User: The target is the OsmC-like protein from Streptomyces: MTYYLASTPVDFSNEPTKTELSDLNDALAPYDPRGSRGSLSWRQDAAGNITFNLVVETADDQEAKRKAQRILTAALSATGHRNATVRAENIQIIPWK

The starting minibinder is: MELSLKTIKSAIAILKDFPPDEANEEELEEVVSSVEEYLASLYAEGADYFKERFKDMSPAEKAEELIDWLEELAKKYKSGSGIRFKN

In silico complex, binder last:
């Protein structure tokens, strides 16, 4: 089992507010396997693309992509963003210490 | 052992998620360190190169240098149809 950082892009039907993004990021914190509120961040770039950075603990990078997608999908549903879509093909993974 | 365009793009994307002027400093240092170690594991001469180039740099400076270096590699990769990392 290895930690991975997963940069996980999400498409929203309606542009979320900063408060909505902050609430979603807070909903990700319990999934951090390190046991801290170190869900790392969300970011919106100049083009409006939104990403969330998750830490996951899995056996390999393919499993890390699937777990990041599952976690973010669950958090989106729990915060009322059921029509938001995780762009799983665009999840970027690196090993994390 | 090889450094692919996909790997280069992943590292750039992740570094850009932690802009030095907005990121938590501890998280920024963790991200930079993890990217360095990952690239060093894929690029056989990378460990010594990163240590020499990045000595005396802040995490913010390292992140900017890594992005610049990776973007240059991505350009060479596209123009050269693959990158071979050897002496």
């Amino acid at each position: 089992m290895t930690y991975y950082l997963a940069s996980t892009p999400v498409d929203f039907s309606n542009e979320p507010t900063k408060t909505e993004l902050s609430d979603l990021n807070d909903a990700l914190a319990p999934y951090d396997p390190r046991g801290s509120r170190g869900s790392l961040s969300w970011r919106q770039d100049a083009a409006g693309n939104i990403t969330f950075n998750l830490v996951v603990e899995t056996a390999d990078d393919q499993e890390a992509k699937r777990k990041a997608q599952r976690i973010l999908t669950a958090a989106l549903s729990a915060t009322g963003h059921r029509n938001a879509t995780v762009r799983a093909e665009n999840i970027q993974i690196i090993p994390w210490k | 052992m090889e450094l692919s365009l996909k790997t280069i793009k992943s590292a750039i994307a992740i570094l850009k998620d932690f802009p030095p002027d907005e990121a938590n400093e501890e998280e920024l240092e963790e991200v930079v360190s993890s990217v360095e170690e990952y690239l060093a594991s894929l690029y056989a001469e990378g460990a010594d190169y990163f240590k020499e180039r990045f000595k005396d740099m802040s995490p913010a400076e390292k992140a900017e240098e890594l992005i610049d270096w990776l973007e240059e590699l991505a350009k060479k990769y596209k123009s050269g149809s693959g990158i071979r990392f050897k002496n």

Advisor: All structures and outcomes here are computed predictions, untested by experiment.

User: Would E27L, E30R and V35D be preferred over the starting design? Binder E27 rests against target L40, E30 pairs with target R34 and touches W96, and V35 grazes I94.

Advisor: No, the start is predicted to bind better and remains the incumbent. The mutant has no reliable placement. R30 may repel target R34, though any of the changes could be responsible.

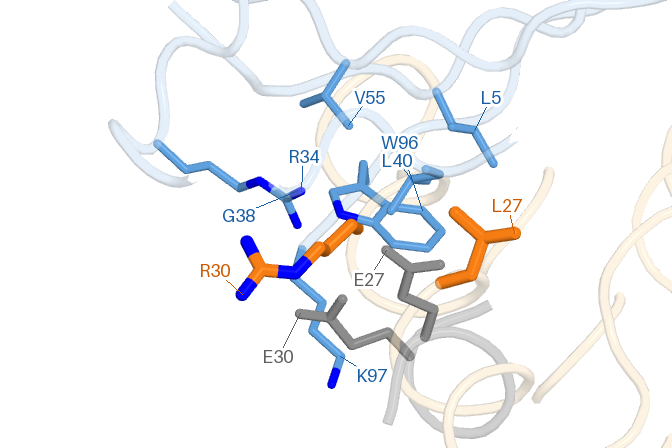
E27L and E30R overlaid on the starting pose near target R34, L40 and W96, with old side chains gray, new ones orange and target residues blue. Here and below, any dashes link polar atoms that lie close in one sampled model; only those that persist from model to model count as bonds in the text.

User: What's the verdict on S10R with E30L? S10 hydrogen-bonds to target Q92, and E30 pairs with target R34.

Advisor: Unfavourable, with weaker predicted binding and an uncertain pose. Leucine cannot keep the salt bridge, and arginine may crowd Q92.

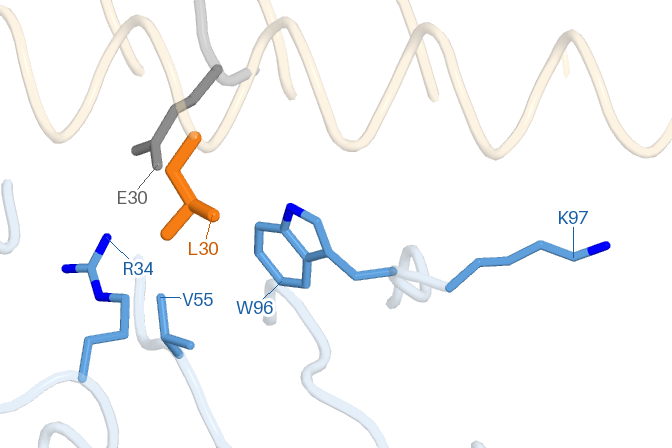
E30L near target R34 and W96.

User: State whether I14F, E30R and Y38L are favourable. I14 contacts target Q92 and I94, E30 contacts R34 and W96, and Y38 contacts I94 and P95.

Advisor: Unfavourable, as modelled, with no dependable pose. Reshaping both side chains against target I94 may spoil the fit, and the charge reversal could contribute.

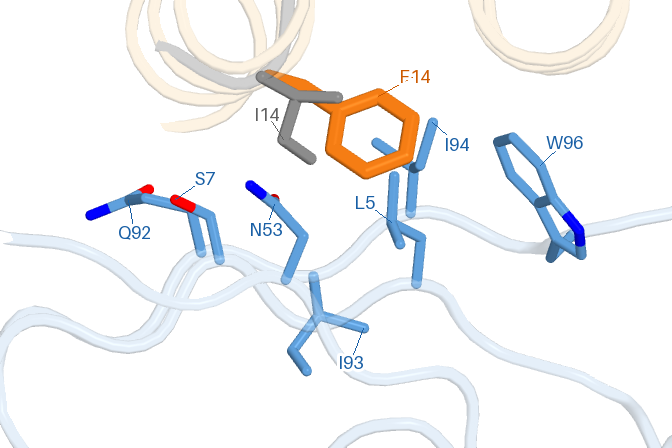
I14F overlaid on the starting pose near target Q92 and I94.

User: Would A13S, D17Y and F18Y beat the incumbent? A13 brushes target Q92, D17 hydrogen-bonds to S7, T51 and N53, and F18 lies against L40 and N53.

Advisor: No, the incumbent is expected to bind better. The mutant's position is unresolved. Tyrosine may be too bulky for the polar site around binder position 17.

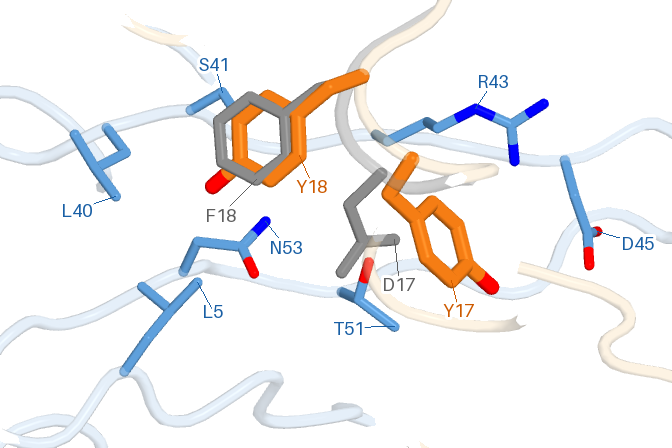
D17Y and F18Y overlaid on the starting pose near target L40, T51 and N53.

User: What's the verdict on D17E, F18L and E30I? The old residues meet target S7, T51 and N53, then L40 and N53, then R34 and W96, respectively.

Advisor: Unfavourable: predicted binding weakens, and no clear pose emerges. Glutamate's extra length could misalign the hydrogen bonds, while the other changes remove a ring and a salt bridge.

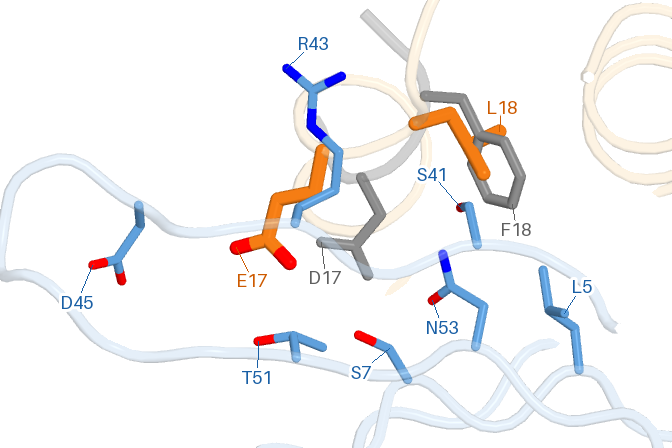
D17E and F18L near target S7, T51 and N53.

User: Are D17N and S34N favourable? D17 bonds to target S7, T51 and N53, and binder S34 touches target W96.

Advisor: Favourable, by a large predicted margin, making this the incumbent. N17 keeps only the bond to target S7. N34 stays against W96 and bonds to the K97 backbone, while binder E27 gains bonds to target S41. Asparagine's longer reach at 34 may help, as may shedding a partly buried charge at 17.

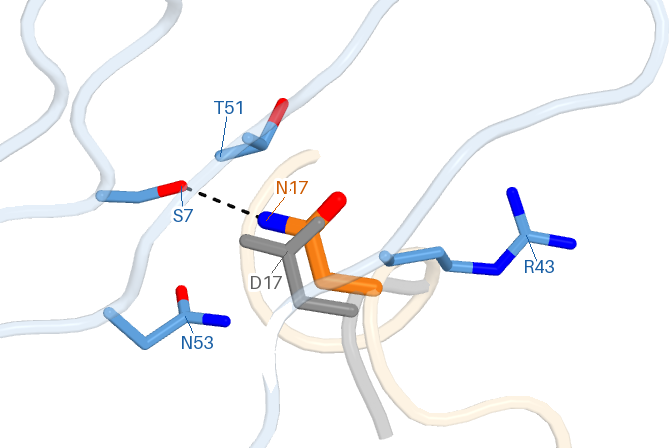
D17N near target S7, T51 and N53.

User: Would K16E, F18Q and E27Y be preferred? K16 skims target R43, F18 contacts L40 and N53, and E27 touches L40 and bonds to S41.

Advisor: No, the incumbent's predicted binding is far better. The mutant cannot be placed reliably, perhaps because it sacrifices both the phenyl ring's packing and the glutamate's hydrogen bonds.

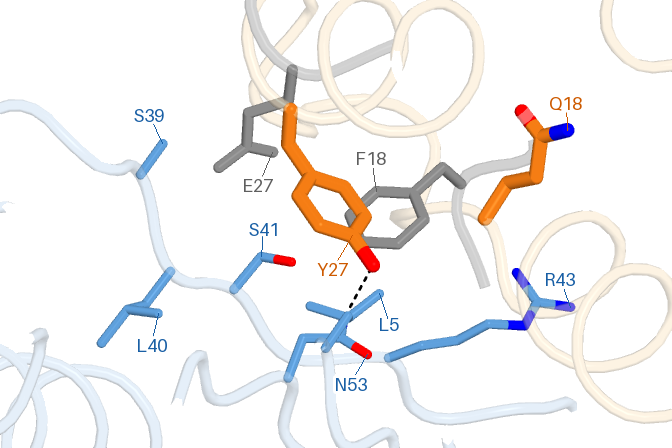
E27Y and F18Q near target L40, S41 and N53.

User: What's the verdict on N34Y with E37M? N34 touches target W96 and bonds to the K97 backbone, and E37 pairs with K97's charge.

Advisor: Strongly unfavourable in the prediction, with no settled pose. Removing the amide and the acid probably loosens the hold on the target's C-terminus.

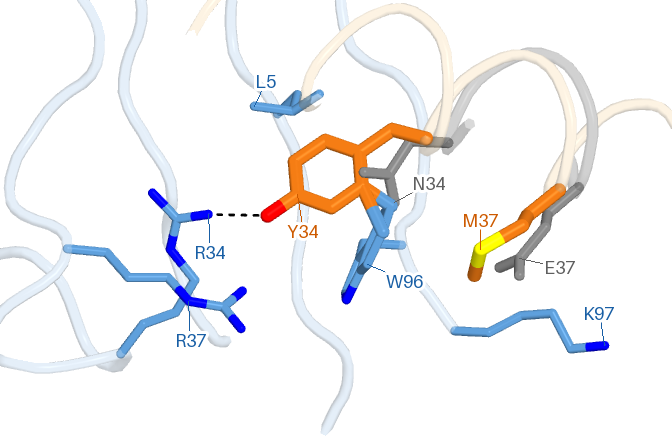
N34Y and E37M near target W96 and K97.

User: State whether E2P with W69N is favourable. Neither E2, in the binder's opening loop, nor W69, in helix 4, consistently touches the target.

Advisor: Favourable, as computed, so both carry forward. The new residues also stay off the target, and contacts don't explain the gain.

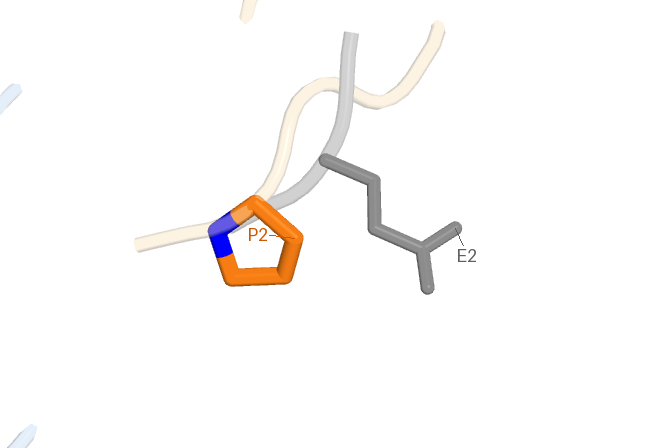
E2P, with no target residue nearby.

User: Would V31L, S41D and S81E beat the incumbent? V31 touches target W96, while binder S41 and S81 have no lasting contacts.

Advisor: No, the incumbent is predicted to bind better. L31 still meets W96, but binder F18 leaves target L40 and N53 for R43, N17 trades S7 for T51, and E27 pairs with R43. The larger leucine may nudge the interface out of register.

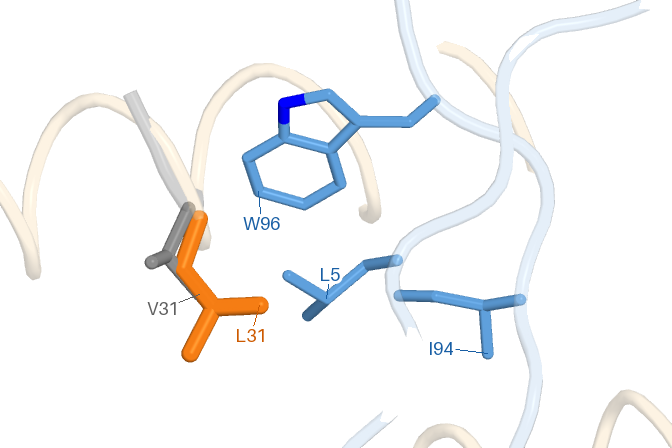
V31L near target L5, I94 and W96.

User: What's the verdict on I14V, F18V and E30I? I14 contacts target L5, Q92 and I94, and F18 contacts L40 and N53. E30 now pairs with target R34 and R37 and bonds to W96.

Advisor: Unfavourable, with much weaker expected binding and no trustworthy pose. The valines probably underfill the hydrophobic contact, and isoleucine cannot make E30's polar interactions.

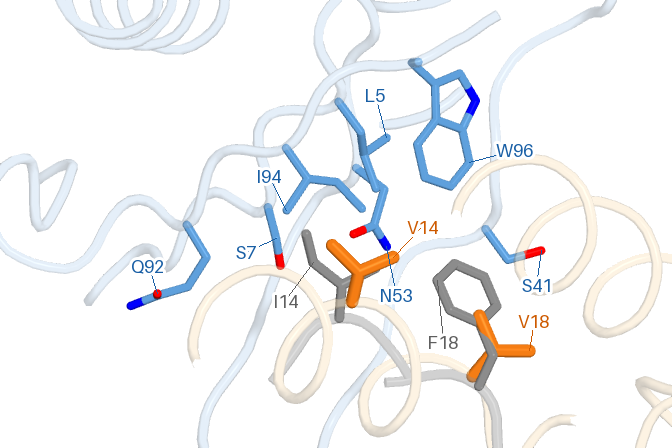
I14V and F18V overlaid on the incumbent's pose near target L5, N53 and I94.

User: Are K6S, I14P and F18H favourable? K6 sits near the like-charged target K65, I14 against L5, Q92 and I94, and F18 against L40 and N53.

Advisor: Very unfavourable, as modelled, and the pose is uncertain. Proline probably disrupts helix 1, outweighing any relief from charge repulsion.

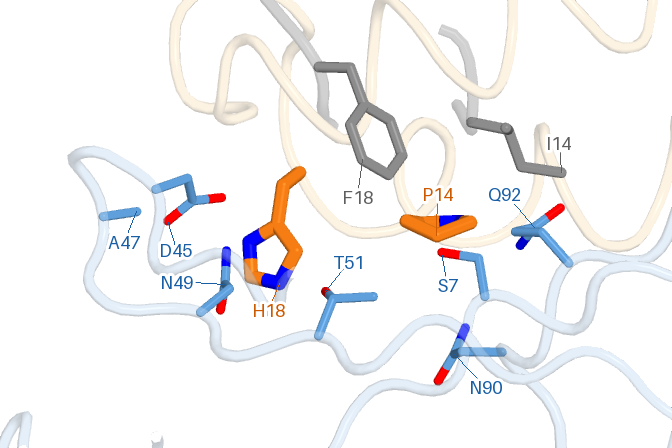
I14P and F18H overlaid on the incumbent's pose near target S7, T51 and Q92.

User: Would E27Y with E30Y be preferred? E27 bonds to target S41, and E30 to R34, R37 and W96.

Advisor: No, predictions strongly favour the incumbent. The mutant finds no convincing position, perhaps because bulky rings cannot fit where the flexible glutamates bonded.

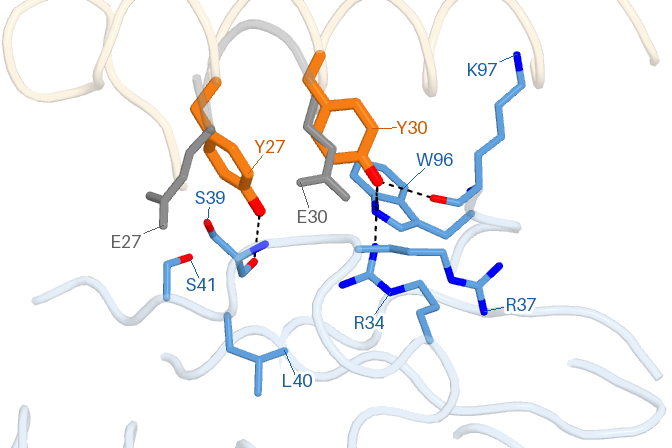
E27Y and E30Y near target R34, S41 and W96.

User: What's the verdict on A11V, E22W and V31A? A11 grazes target I94, E22 pairs with R43, and V31 touches W96.

Advisor: Unfavourable, with weaker computed binding. V11 still only grazes I94, A31 still touches W96, and W22 lies against target S41 and W42. That new packing may not repay the lost salt bridge and the smaller side chain at 31.

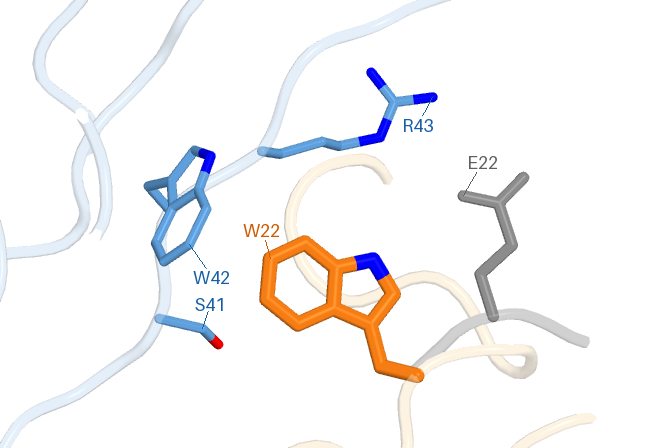
E22W near target S41, W42 and R43.

User: State whether A13I, D21T and E30Q are favourable. A13 touches target Q92, D21 has no regular partner, and E30 bonds to R34, R37 and W96.

Advisor: Favourable in the prediction, giving a new incumbent. I13 stays on Q92 and T21 remains free. Q30 gives up the salt bridges, bonds to the target's G38 backbone and nestles against L40 and W96. Binder N17 shifts from target S7 to R43 and D45. Glutamine can donate a hydrogen bond, unlike glutamate, which may contribute.

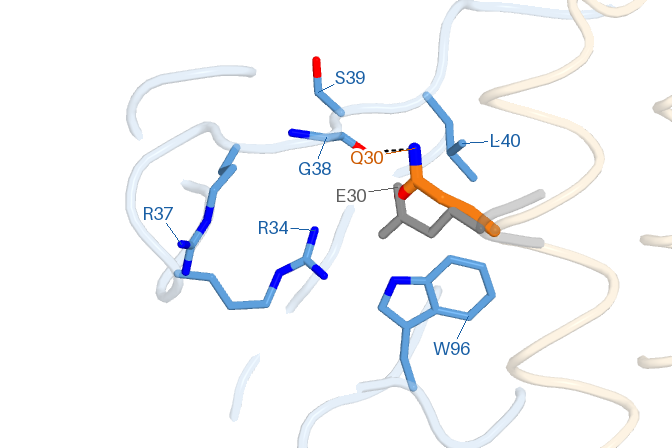
E30Q near target G38, L40 and W96.

User: Would A11M with V31L beat the incumbent? A11 brushes target I94, and V31 contacts W96.

Advisor: No, the incumbent is expected to bind far better. M11 packs against I94 and L31 keeps W96, but binder E22 loses its salt bridge to target R43. Added bulk may shift the helices, consistent with the earlier V31L mutant.

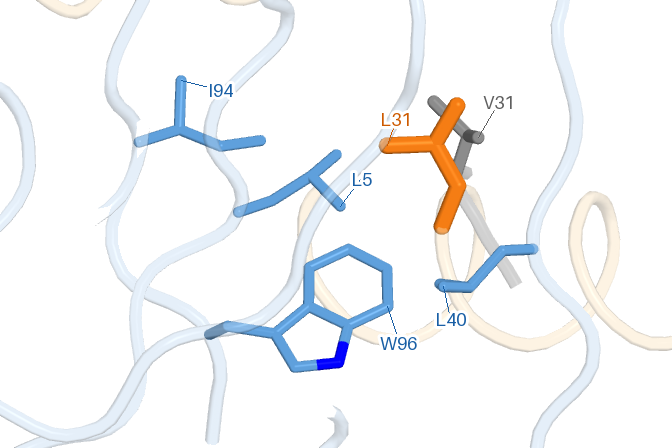
V31L near target L40, I94 and W96.

User: What's the verdict on Q30E with G46A? Q30 contacts target G38, L40 and W96, while G46, in helix 3, has no steady contact.

Advisor: Unfavourable, with a large predicted loss. E30 regains target R34 and bonds to W96 but leaves G38 and L40, and binder M1 loses target P95. This supports glutamine at 30, although G46A could also be responsible.

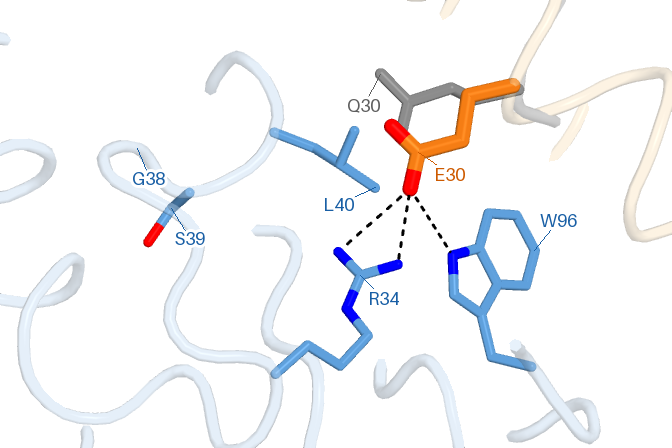
Q30E near target R34, G38 and W96.

User: Are I8A and K78A favourable? Neither I8, in helix 1, nor K78, in helix 4, keeps contact with the target.

Advisor: Strongly unfavourable, as computed. The alanines stay off the target, yet binder N17 loses target D45 and E22 loses its R43 salt bridge. The cause may be indirect, such as looser packing within the binder.

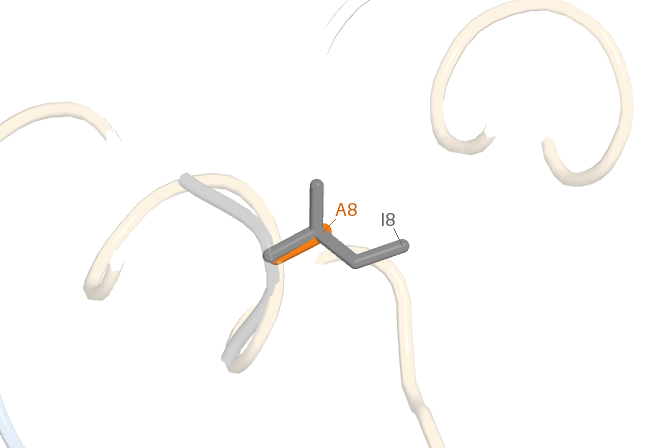
I8A, with no target residue nearby.

User: Would K9Q with N24P be preferred? Neither old residue holds a target contact.

Advisor: No; neither design is predicted to bind better, so the incumbent stays. P24 grazes target R43, while binder N17 loses D45 and E27 loses its R43 salt bridge, apparently at little cost.

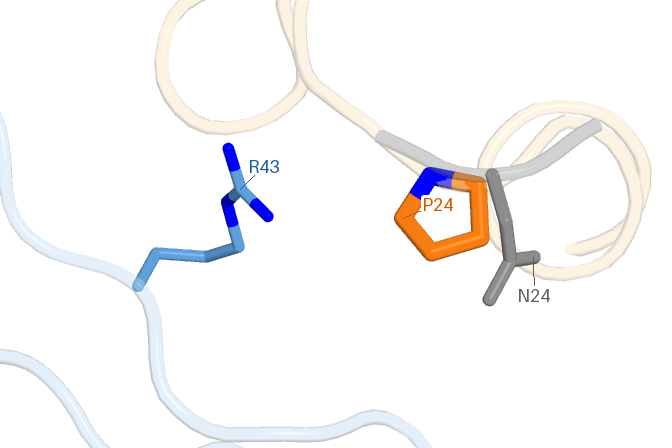
N24P near target R43.

User: Which design is best overall, and what does this target want?

Advisor: The best carries E2P, A13I, D17N, D21T, E30Q, S34N and W69N. It has a confidently modelled interface and far better predicted binding than the start: MPLSLKTIKSAIIILKNFPPTEANEEELEQVVSNVEEYLASLYAEGADYFKERFKDMSPAEKAEELIDNLEELAKKYKSGSGIRFKN

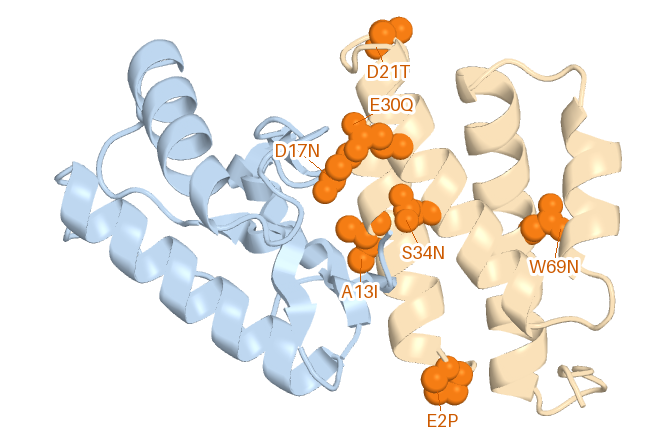
The final complex, with the target pale blue, the binder pale orange and changed side chains as orange spheres.

The predictions favour hydrophobic packing on the target's strands, with binder I14 against L5 and I94, F18 against L40, and Y38 against P95. Binder S10 and I13 cover target Q92, and a compact V31 meets W96.

Around these, they favour amides: N17 beside target R43 and D45, Q30 at the G38 backbone, and N34 at the K97 backbone. Acidic binder E22 and E27 complement target R43, as E37 does K97.

They disfavour tyrosine at binder positions 17, 27, 30 and 34, leucine at 31, replacing I14 or F18, and trimming even off-interface residues such as I8 and K78. Every mutant combines changes, so these individual preferences remain inferences.